Student: The target is myb/SANT-like DNA-binding domain-containing protein 1 from Tephritidae, possibly just one domain of it. The site is a helical surface with adjoining loops, and the binder is an antibody Fv.

The target sequence is MDAGKEKRKKRSQWHKEEVDLLLDLWEEKLPQLRGCKRNSHVYADMAVEMATRGFVFSANEIQVKIHNLTNKYRDEKKIVGPSGGTPSAWGHYNKVHQILGATSPLTWKQ

The starting design is VH: QVQLVQSGAEVKKPGASVKVSCKASGYDITDSLIHWVRQAPGQRPEWMGWIDPGRGQTKYSQKFQDRVNLTRDTSASTVFMELINLRFEDTAIYYCIRDDGGEPWGQGTLVTVSS VL: EIVLTQSPLSLPVTLGQPASISCRSSQDLRLSSSNTYLNWFQQRPGQSPRRLIYKASNRDSGVPDRFSGSGSGTDFTLRISRVEAEDIGVYYCMQYRNLPLTFGQGTRLEIK

Co-folded model of the target and the binder:
């Protein structure tokens, strides 16, 4: 075993299971995110829930990830098109569409 | 296809240590946690801990924290579980498991502790 | 820590007949209305566990459609509509809502 060659993953990279749980939490917390003028506590609550599975992220890291997923979704939606043309190759598209695409424009859009 | 392949069976005396390897193929080992679970004869599986090979972090169950050490060699796509100060009750099959909802499991490594 | 309790612990069944296995959790395993963090595993004699059902009710790829899972919250059921000889083994529920991961006691399925 060569202990000197460990590769470290950047902090902003998320494991598949971390994103999967984040999406489940986002779906659960969406009414609170849309219903609160100040929603930093909602992201903090999501961080606590992530920790129950051993996934350690700050509220800010979660907020940034959700922002990035939202942007990715918007870019992918342009490719898919209004008529549901070619399915997206992005594995989270359908779940993020379930969260965002069936509701009114979101107030957390920055 | 994703696969976890473990090192072979071991026979140890009480007080010795064992180190079990788990080699991943079919995915980048740094993309997911690896859990370690053991199953003593006729018993339910028991969680020992996890390692994040990408970030180098570990978490151990309270029962095992003083005797288990999880390590990695990402260049070999391999993680390791070391259990020290072996007792007769440590006789079990030891499994590595990818965190993706508990799938896949390695094939298991029988560790037998006998005098 | 979340305790899972299975019943029955031993389940003799006639080939071709249905079988049902119950799992009860000491805590709610839901994260959202559609997400419940309970899986079912089959362990055939001499083999490692194989996942059958994830998130309470979703059948894994390659699992025969005679297997189904139901329930949410704290009460869950694995059903085999017609037991076949290859179904002999021990069945476990497992929760991954919280660490530590915990398993039920197992239900040994046997042919009468």

Tutor: The structures and outcomes here all come from models, so experiments might tell a different story. Numbering runs sequentially along each chain. H: and L: mark the binder's heavy and light chains, and unprefixed residues are the target's. Each mutant is built on and compared with the template, the best design so far.

Student: What happens with H:Gly54 to Asn in CDR-H2, plus L:Asn98 to Gly and L:Leu99 to Pro in CDR-L3?

Tutor: This mutant is predicted to diminish binding. H:Asn54 trades glycine's backbone hydrogen bond with Lys9 for packing there and a bond to the Lys10 backbone. L:Pro99 still rests against Arg53 but loses leucine's backbone bond with Thr52, which may be part of the cost. Position L:98 only grazes the target either way.

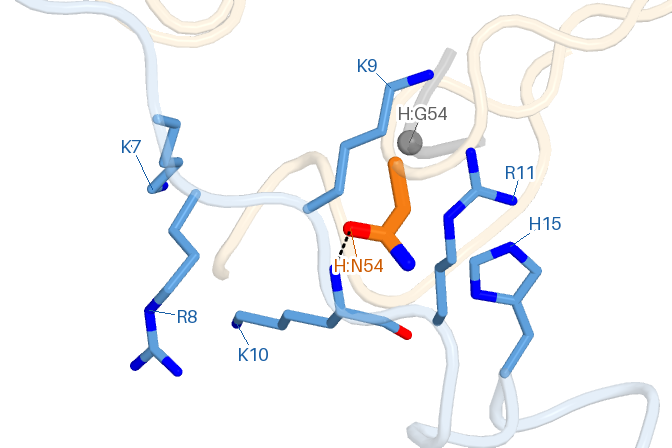
H:Gly54 to Asn is shown near Lys9 and Lys10, with the old residue gray, the new one orange and the target's residues blue. Throughout, dashed lines are the polar contacts of just the one model drawn; some don't hold up in repeat predictions, and the text doesn't count them.

Student: How about L:Ser33 to Arg, L:Asn35 to Tyr and L:Tyr37 to Pro, all in CDR-L1?

Tutor: Binding is predicted to diminish. L:Arg33 gains a backbone hydrogen bond to Glu28, and L:Tyr35 extends its predecessor's contact with Asp24 to Asp20 and Leu21. But proline cannot replace the L:Tyr37 hydrogen bond to Asp24. The pose shifts, and H:Asp31 loses its salt bridge with Lys9.

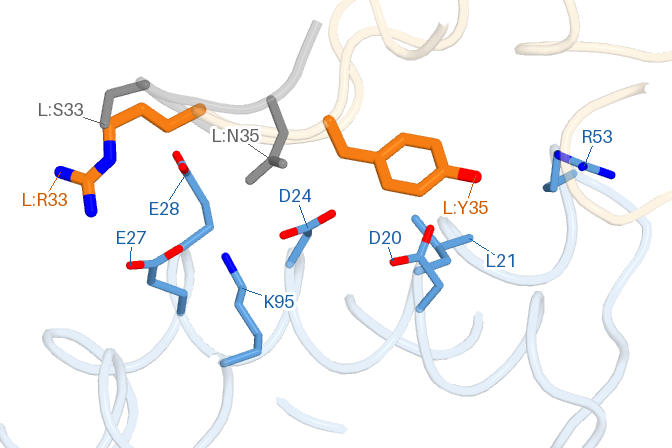
L:Asn35 to Tyr and L:Ser33 to Arg are shown with Asp20, Leu21, Asp24 and Glu28.

Student: And L:Leu31 to Glu in CDR-L1, with L:Asn98 to Thr?

Tutor: The pair is predicted to diminish binding sharply. L:Leu31 lies against Asp24 and Leu25. Glutamate puts a charge against the hydrophobic Leu21 and Leu25 and close to the similarly charged Glu49. That mismatch probably outweighs the new hydrogen bond from L:Thr98 to the Thr52 backbone.

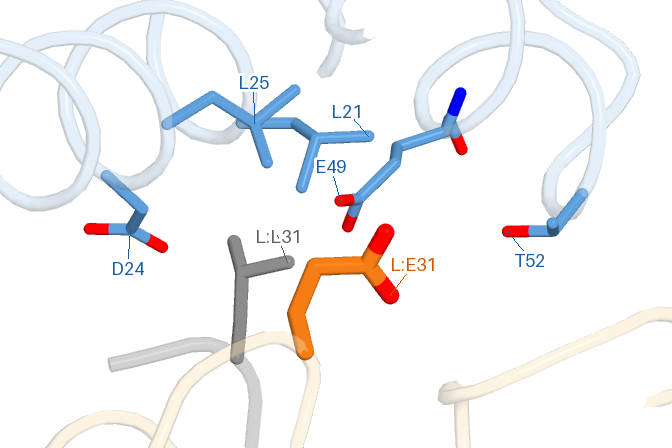
L:Leu31 to Glu is shown with Leu21, Asp24, Leu25 and Glu49.

Student: What about H:Leu33 to Asn in CDR-H1, with L:Ser33 to Ala?

Tutor: Together they are predicted to boost binding, and this mutant becomes the template. Leucine packs against His15 and Phe55, whereas asparagine hydrogen-bonds to His15, keeping the backbone bond to Glu17. Nearby, H:Asp31 gains a bond to Gln13, while H:Arg55 lets go of His15. L:Ala33, like serine, hardly reaches Glu28. A neutral polar partner for His15 is the likelier explanation, though neither mutation appears alone.

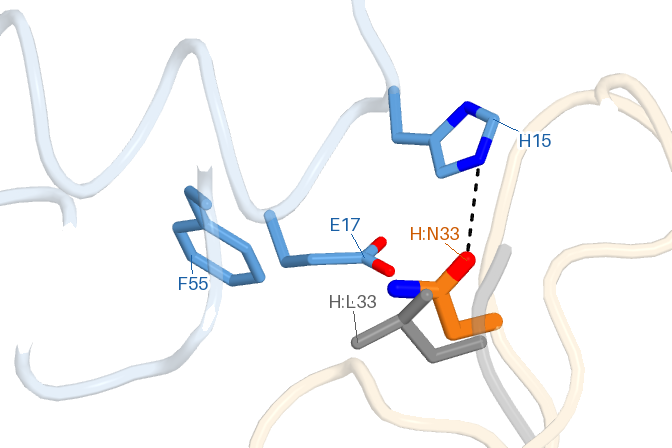
H:Leu33 to Asn is shown with His15, Glu17 and Phe55.

Student: What comes of H:Asp52 to Tyr and H:Arg55 to Tyr in CDR-H2, with L:Tyr37 to Gln?

Tutor: They are predicted to diminish binding severely, and the mutant has no reliable modelled position on the target. In the template, H:Asp52 hydrogen-bonds to His15, H:Arg55 bonds to the Gln13 backbone and pairs with Glu18, and L:Tyr37 engages Leu21 and Asp24. Tyrosine cannot reproduce that salt bridge, but the new contacts are unknown, so the blame cannot be divided.

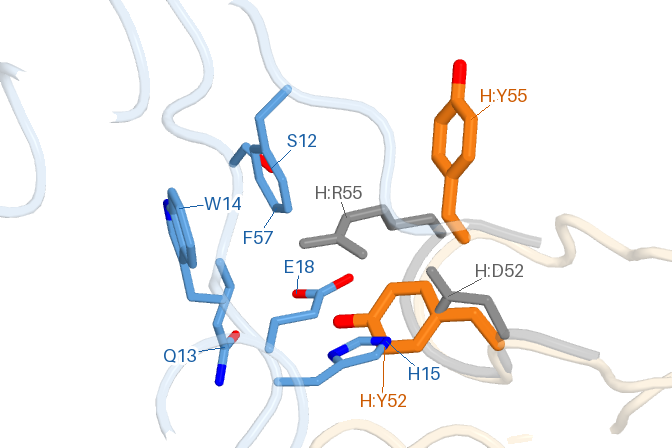
H:Arg55 to Tyr and H:Asp52 to Tyr are shown near Gln13, His15 and Glu18, with the mutant laid onto the template's pose.

Student: And H:Asn33 to Glu, with L:Tyr96 to Asp in CDR-L3?

Tutor: The prediction is diminished binding. H:Glu33 packs against His15 and Phe55 but lacks asparagine's hydrogen bonds, and its charge sits near Glu18, where repulsion is plausible. L:Asp96 keeps the backbone bond to Arg53 but loses the ring's packing against it, and no salt bridge forms in exchange.

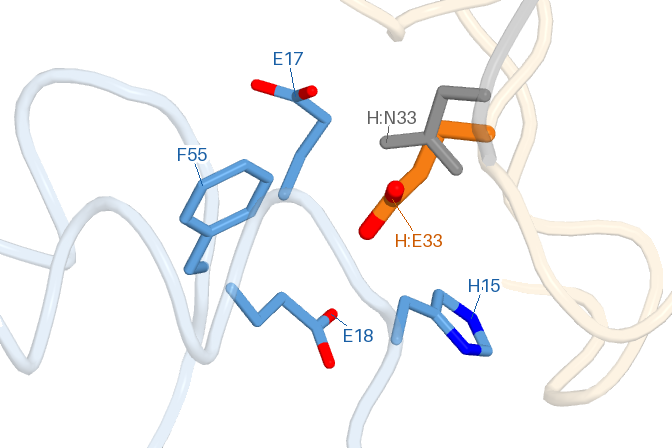
H:Asn33 to Glu is shown with His15, Glu17, Glu18 and Phe55.

Student: How do L:Tyr37 to Asn and L:Leu99 to Phe fare?

Tutor: These are predicted to diminish binding. Asparagine seems too short to match tyrosine's reach to Leu21 and Asp24, and only brushes Arg53. L:Phe99 packs against Arg53 but, like proline, loses the backbone bond with Thr52. L:Tyr96 also loses its bond to Arg53.

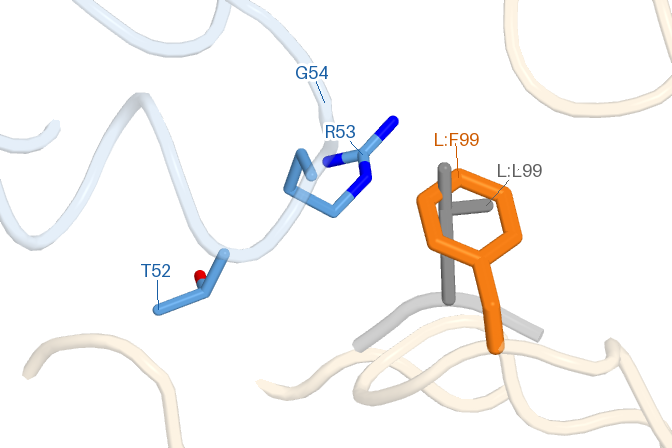
L:Leu99 to Phe is shown with Thr52, Arg53 and Gly54.

Student: What if L:Tyr37 to Asn comes with H:Thr30 to Val and H:Ser32 to Asn in CDR-H1?

Tutor: That is predicted to diminish binding greatly. L:Asn37 again misses Leu21 and Asp24, and H:30 hardly touches His15 before or after. H:Asn32 loses serine's hydrogen bond to Glu17, and H:Asn33 loses its backbone bond to that residue. The larger drop suggests that the hold on Glu17 matters, although the accompanying mutations differ.

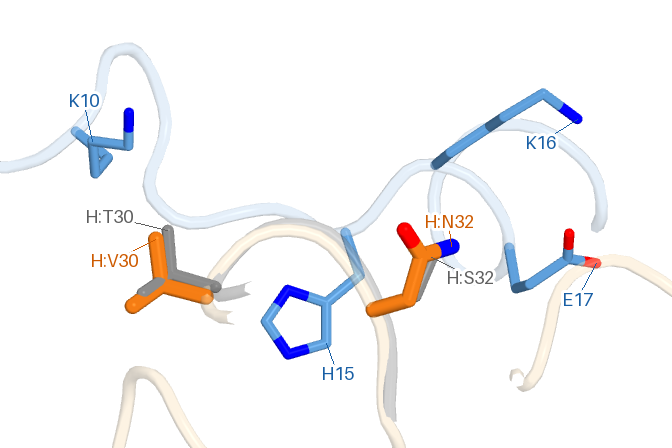
H:Ser32 to Asn and H:Thr30 to Val are shown with His15, Lys16 and Glu17.

Student: What about H:Asp31 to Met in CDR-H1, with L:Leu99 to Tyr?

Tutor: Predicted binding diminishes. H:Met31 keeps the backbone bond with Lys16 but merely packs against Gln13, where aspartate hydrogen-bonds, and H:Asn33 loses its bond to His15. L:Tyr99 stays on Arg53 without the Thr52 bond. Since proline and both aromatics lose that bond, leucine's shape may help position the backbone.

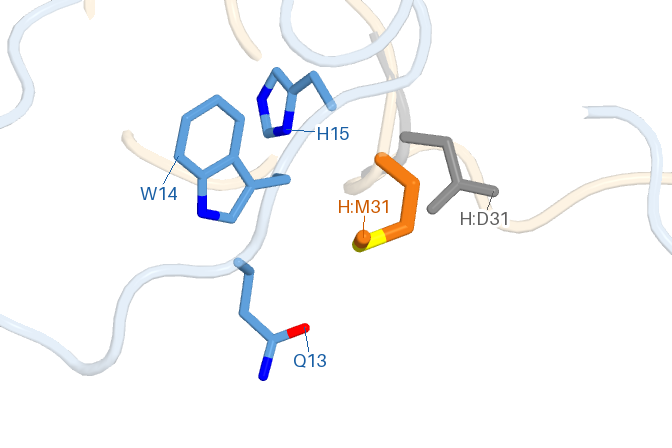
H:Asp31 to Met is shown with Gln13, Trp14 and His15.

Student: And H:Asp31 to Glu, with H:Gly101 to Ala and H:Glu103 to Gly in CDR-H3?

Tutor: This combination is predicted to boost binding, so it becomes the template. H:Glu31 keeps the Lys16 backbone bond and drops the bond to Gln13. Neither CDR-H3 position steadily touches the target, before or after. However, H:Asp100 switches its salt bridge from Lys16 to Arg53 and leaves the like-charged Asp20. The loop may be settling differently, and removing H:Glu103 might also suit this acidic site.

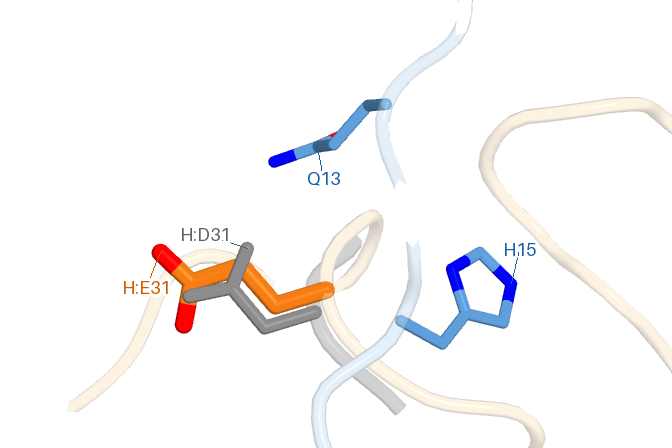
H:Asp31 to Glu is shown with Gln13 and His15.

Student: How about H:Ser32 to Tyr, with L:Ser32 to Arg and L:Asn35 to Ala in CDR-L1?

Tutor: They are predicted to diminish binding steeply. H:Tyr32 leans on Lys16 instead of bonding to Glu17. H:Asn33 now reaches Glu17 with its side chain, but loses its backbone bond there and its bond to His15. L:Arg32 still contacts Glu28 but brings positive charge near Lys29, while L:Ala35 stays against Asp24. As with asparagine, a larger residue at H:32 may unsettle the loop.

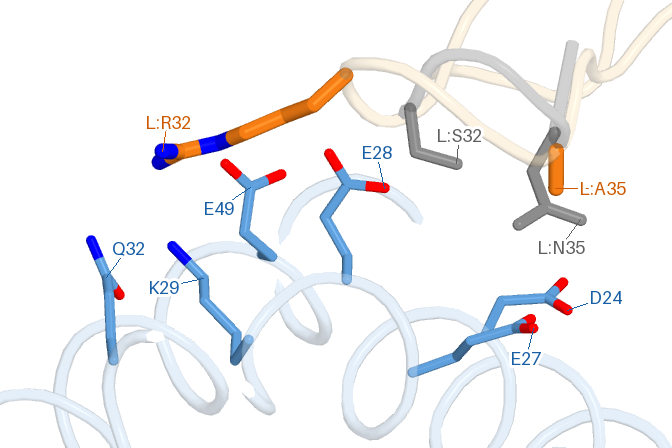
L:Ser32 to Arg and L:Asn35 to Ala are shown with Asp24, Glu28 and Lys29.

Student: What do H:Asp100 to Phe and H:Ala101 to Tyr do in CDR-H3?

Tutor: The two rings are predicted to diminish binding. The H:Asp100 salt bridge with Arg53 disappears, and neither ring finds steady contact, so they seem to offer nothing in return. H:Ser32 also loses its bond to Glu17, and L:Tyr37 and L:Tyr96 lose their packing.

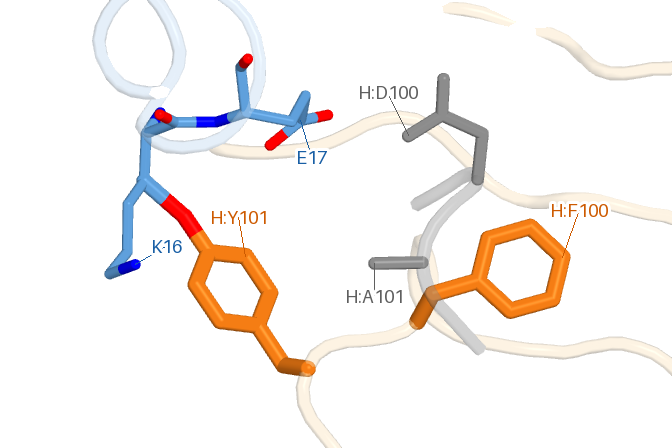
H:Asp100 to Phe and H:Ala101 to Tyr are shown near Lys16 and Glu17, with the template laid onto the mutant's pose.

Student: And H:Thr30 to Phe, H:Arg98 to Trp in CDR-H3, and L:Tyr96 to Trp?

Tutor: This set is predicted to diminish binding by a wide margin. L:Trp96 keeps tyrosine's contacts with Arg53, H:30 remains marginal, and H:Trp98 loses only a glancing contact with Lys16. H:Asp100 comes close to the like-charged Glu17, and L:Tyr37 leaves Leu21. These changes hardly explain so large a drop; perhaps H:Arg98 supports the loop's shape.

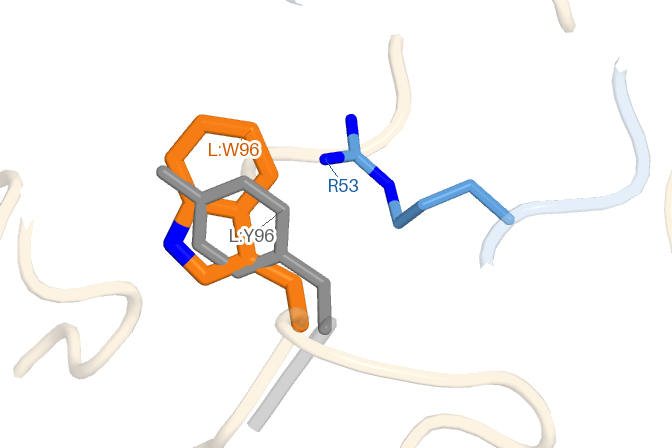
L:Tyr96 to Trp is shown with Arg53.

Student: What about H:Glu31 to Asp, L:Ser32 to Gln, and L:Lys55 to Arg in CDR-L2?

Tutor: Binding is predicted to stay about the same, and the template is kept. H:Asp31 regains the Gln13 bond, and L:Gln32 adds hydrogen bonds with Glu28 and Lys29. L:Arg55 preserves the salt bridge with Asp24 but sits near the positive Lys95, and L:Tyr37 loses Leu21. Gains and losses may cancel. The result also hints that the previous template change owes more to CDR-H3 than to H:Glu31.

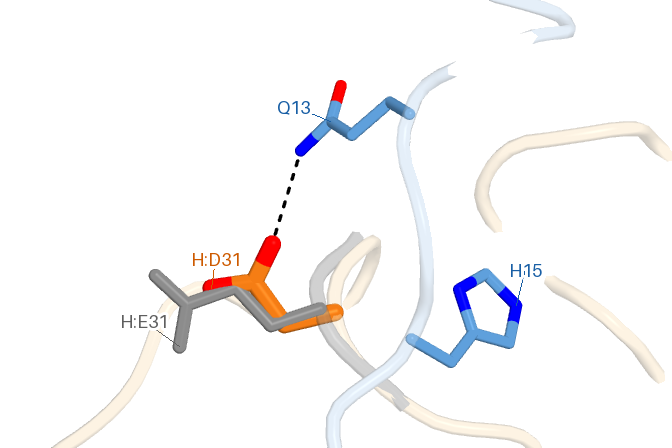
H:Glu31 to Asp is shown with Gln13 and His15.

Student: And H:Asn33 to Leu, H:Asp52 to Asn and H:Asp100 to Trp?

Tutor: The mutant is predicted to diminish binding. H:Leu33 and H:Asn52 both touch His15 but no longer hydrogen-bond to it. H:Trp100 packs against Glu17, Arg53 and Phe55 in place of the salt bridge, and H:Ser32 loses its Glu17 bond. Added packing apparently fails to repay the lost polar contacts.

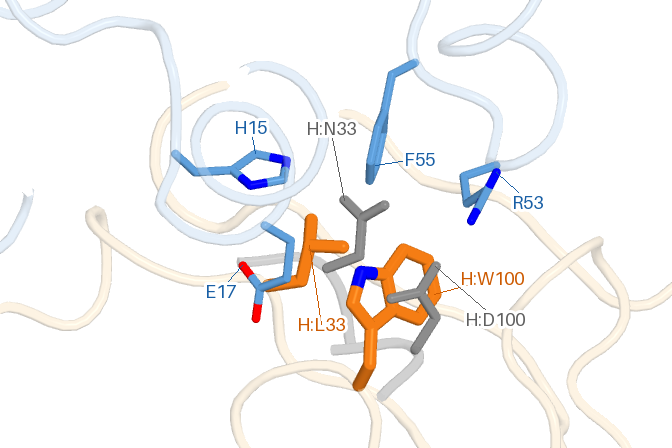
H:Asn33 to Leu and H:Asp100 to Trp are shown with His15, Glu17, Arg53 and Phe55.

Student: Which design comes out best?

Tutor: The one carrying H:Asp31 to Glu, H:Leu33 to Asn, H:Gly101 to Ala, H:Glu103 to Gly and L:Ser33 to Ala. It is predicted to boost binding over the start, with a confidently modelled interface.

Its sequence is VH: QVQLVQSGAEVKKPGASVKVSCKASGYDITESNIHWVRQAPGQRPEWMGWIDPGRGQTKYSQKFQDRVNLTRDTSASTVFMELINLRFEDTAIYYCIRDDAGGPWGQGTLVTVSS VL: EIVLTQSPLSLPVTLGQPASISCRSSQDLRLSASNTYLNWFQQRPGQSPRRLIYKASNRDSGVPDRFSGSGSGTDFTLRISRVEAEDIGVYYCMQYRNLPLTFGQGTRLEIK

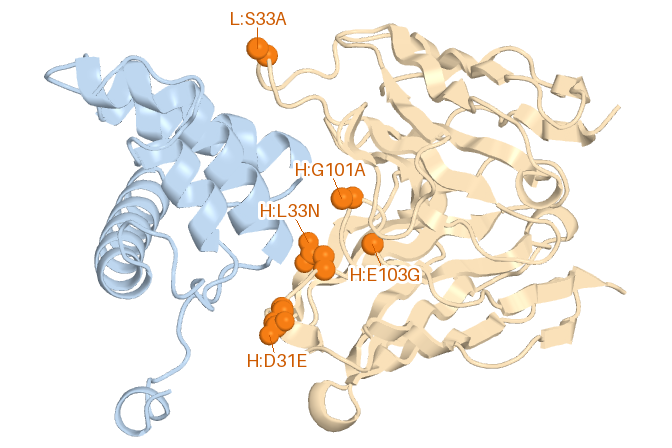
The final complex is shown with the target pale blue, the binder pale orange and side chains that differ from the start as orange spheres.

Student: So what does this target want from a binder?

Tutor: On the heavy chain, the predictions favor compact polar side chains: H:Asn33 and H:Asp52 bonding to His15, and H:Ser32 to Glu17. They also favor H:Arg55 opposite Glu18 and H:Asp100 opposite Arg53, while H:31 seems to accept either acid.

On the light chain, they favor hydrophobic L:Leu31 against Leu25, L:Tyr37 reaching Leu21 and Asp24, and a positive L:55 beside Asp24. L:Tyr96 and L:Leu99 pack against Arg53, the L:Leu99 backbone bonds with Thr52, and L:Arg97, unchanged throughout, pairs with Glu49.

Because the mutations come in groups, single-position lessons remain inferences. Still, the predictions favor avoiding acids at L:31 and H:33, larger residues at H:32, replacements for L:Tyr37 or L:Leu99, and aromatic bulk in CDR-H3 or in place of the charged CDR-H2 residues.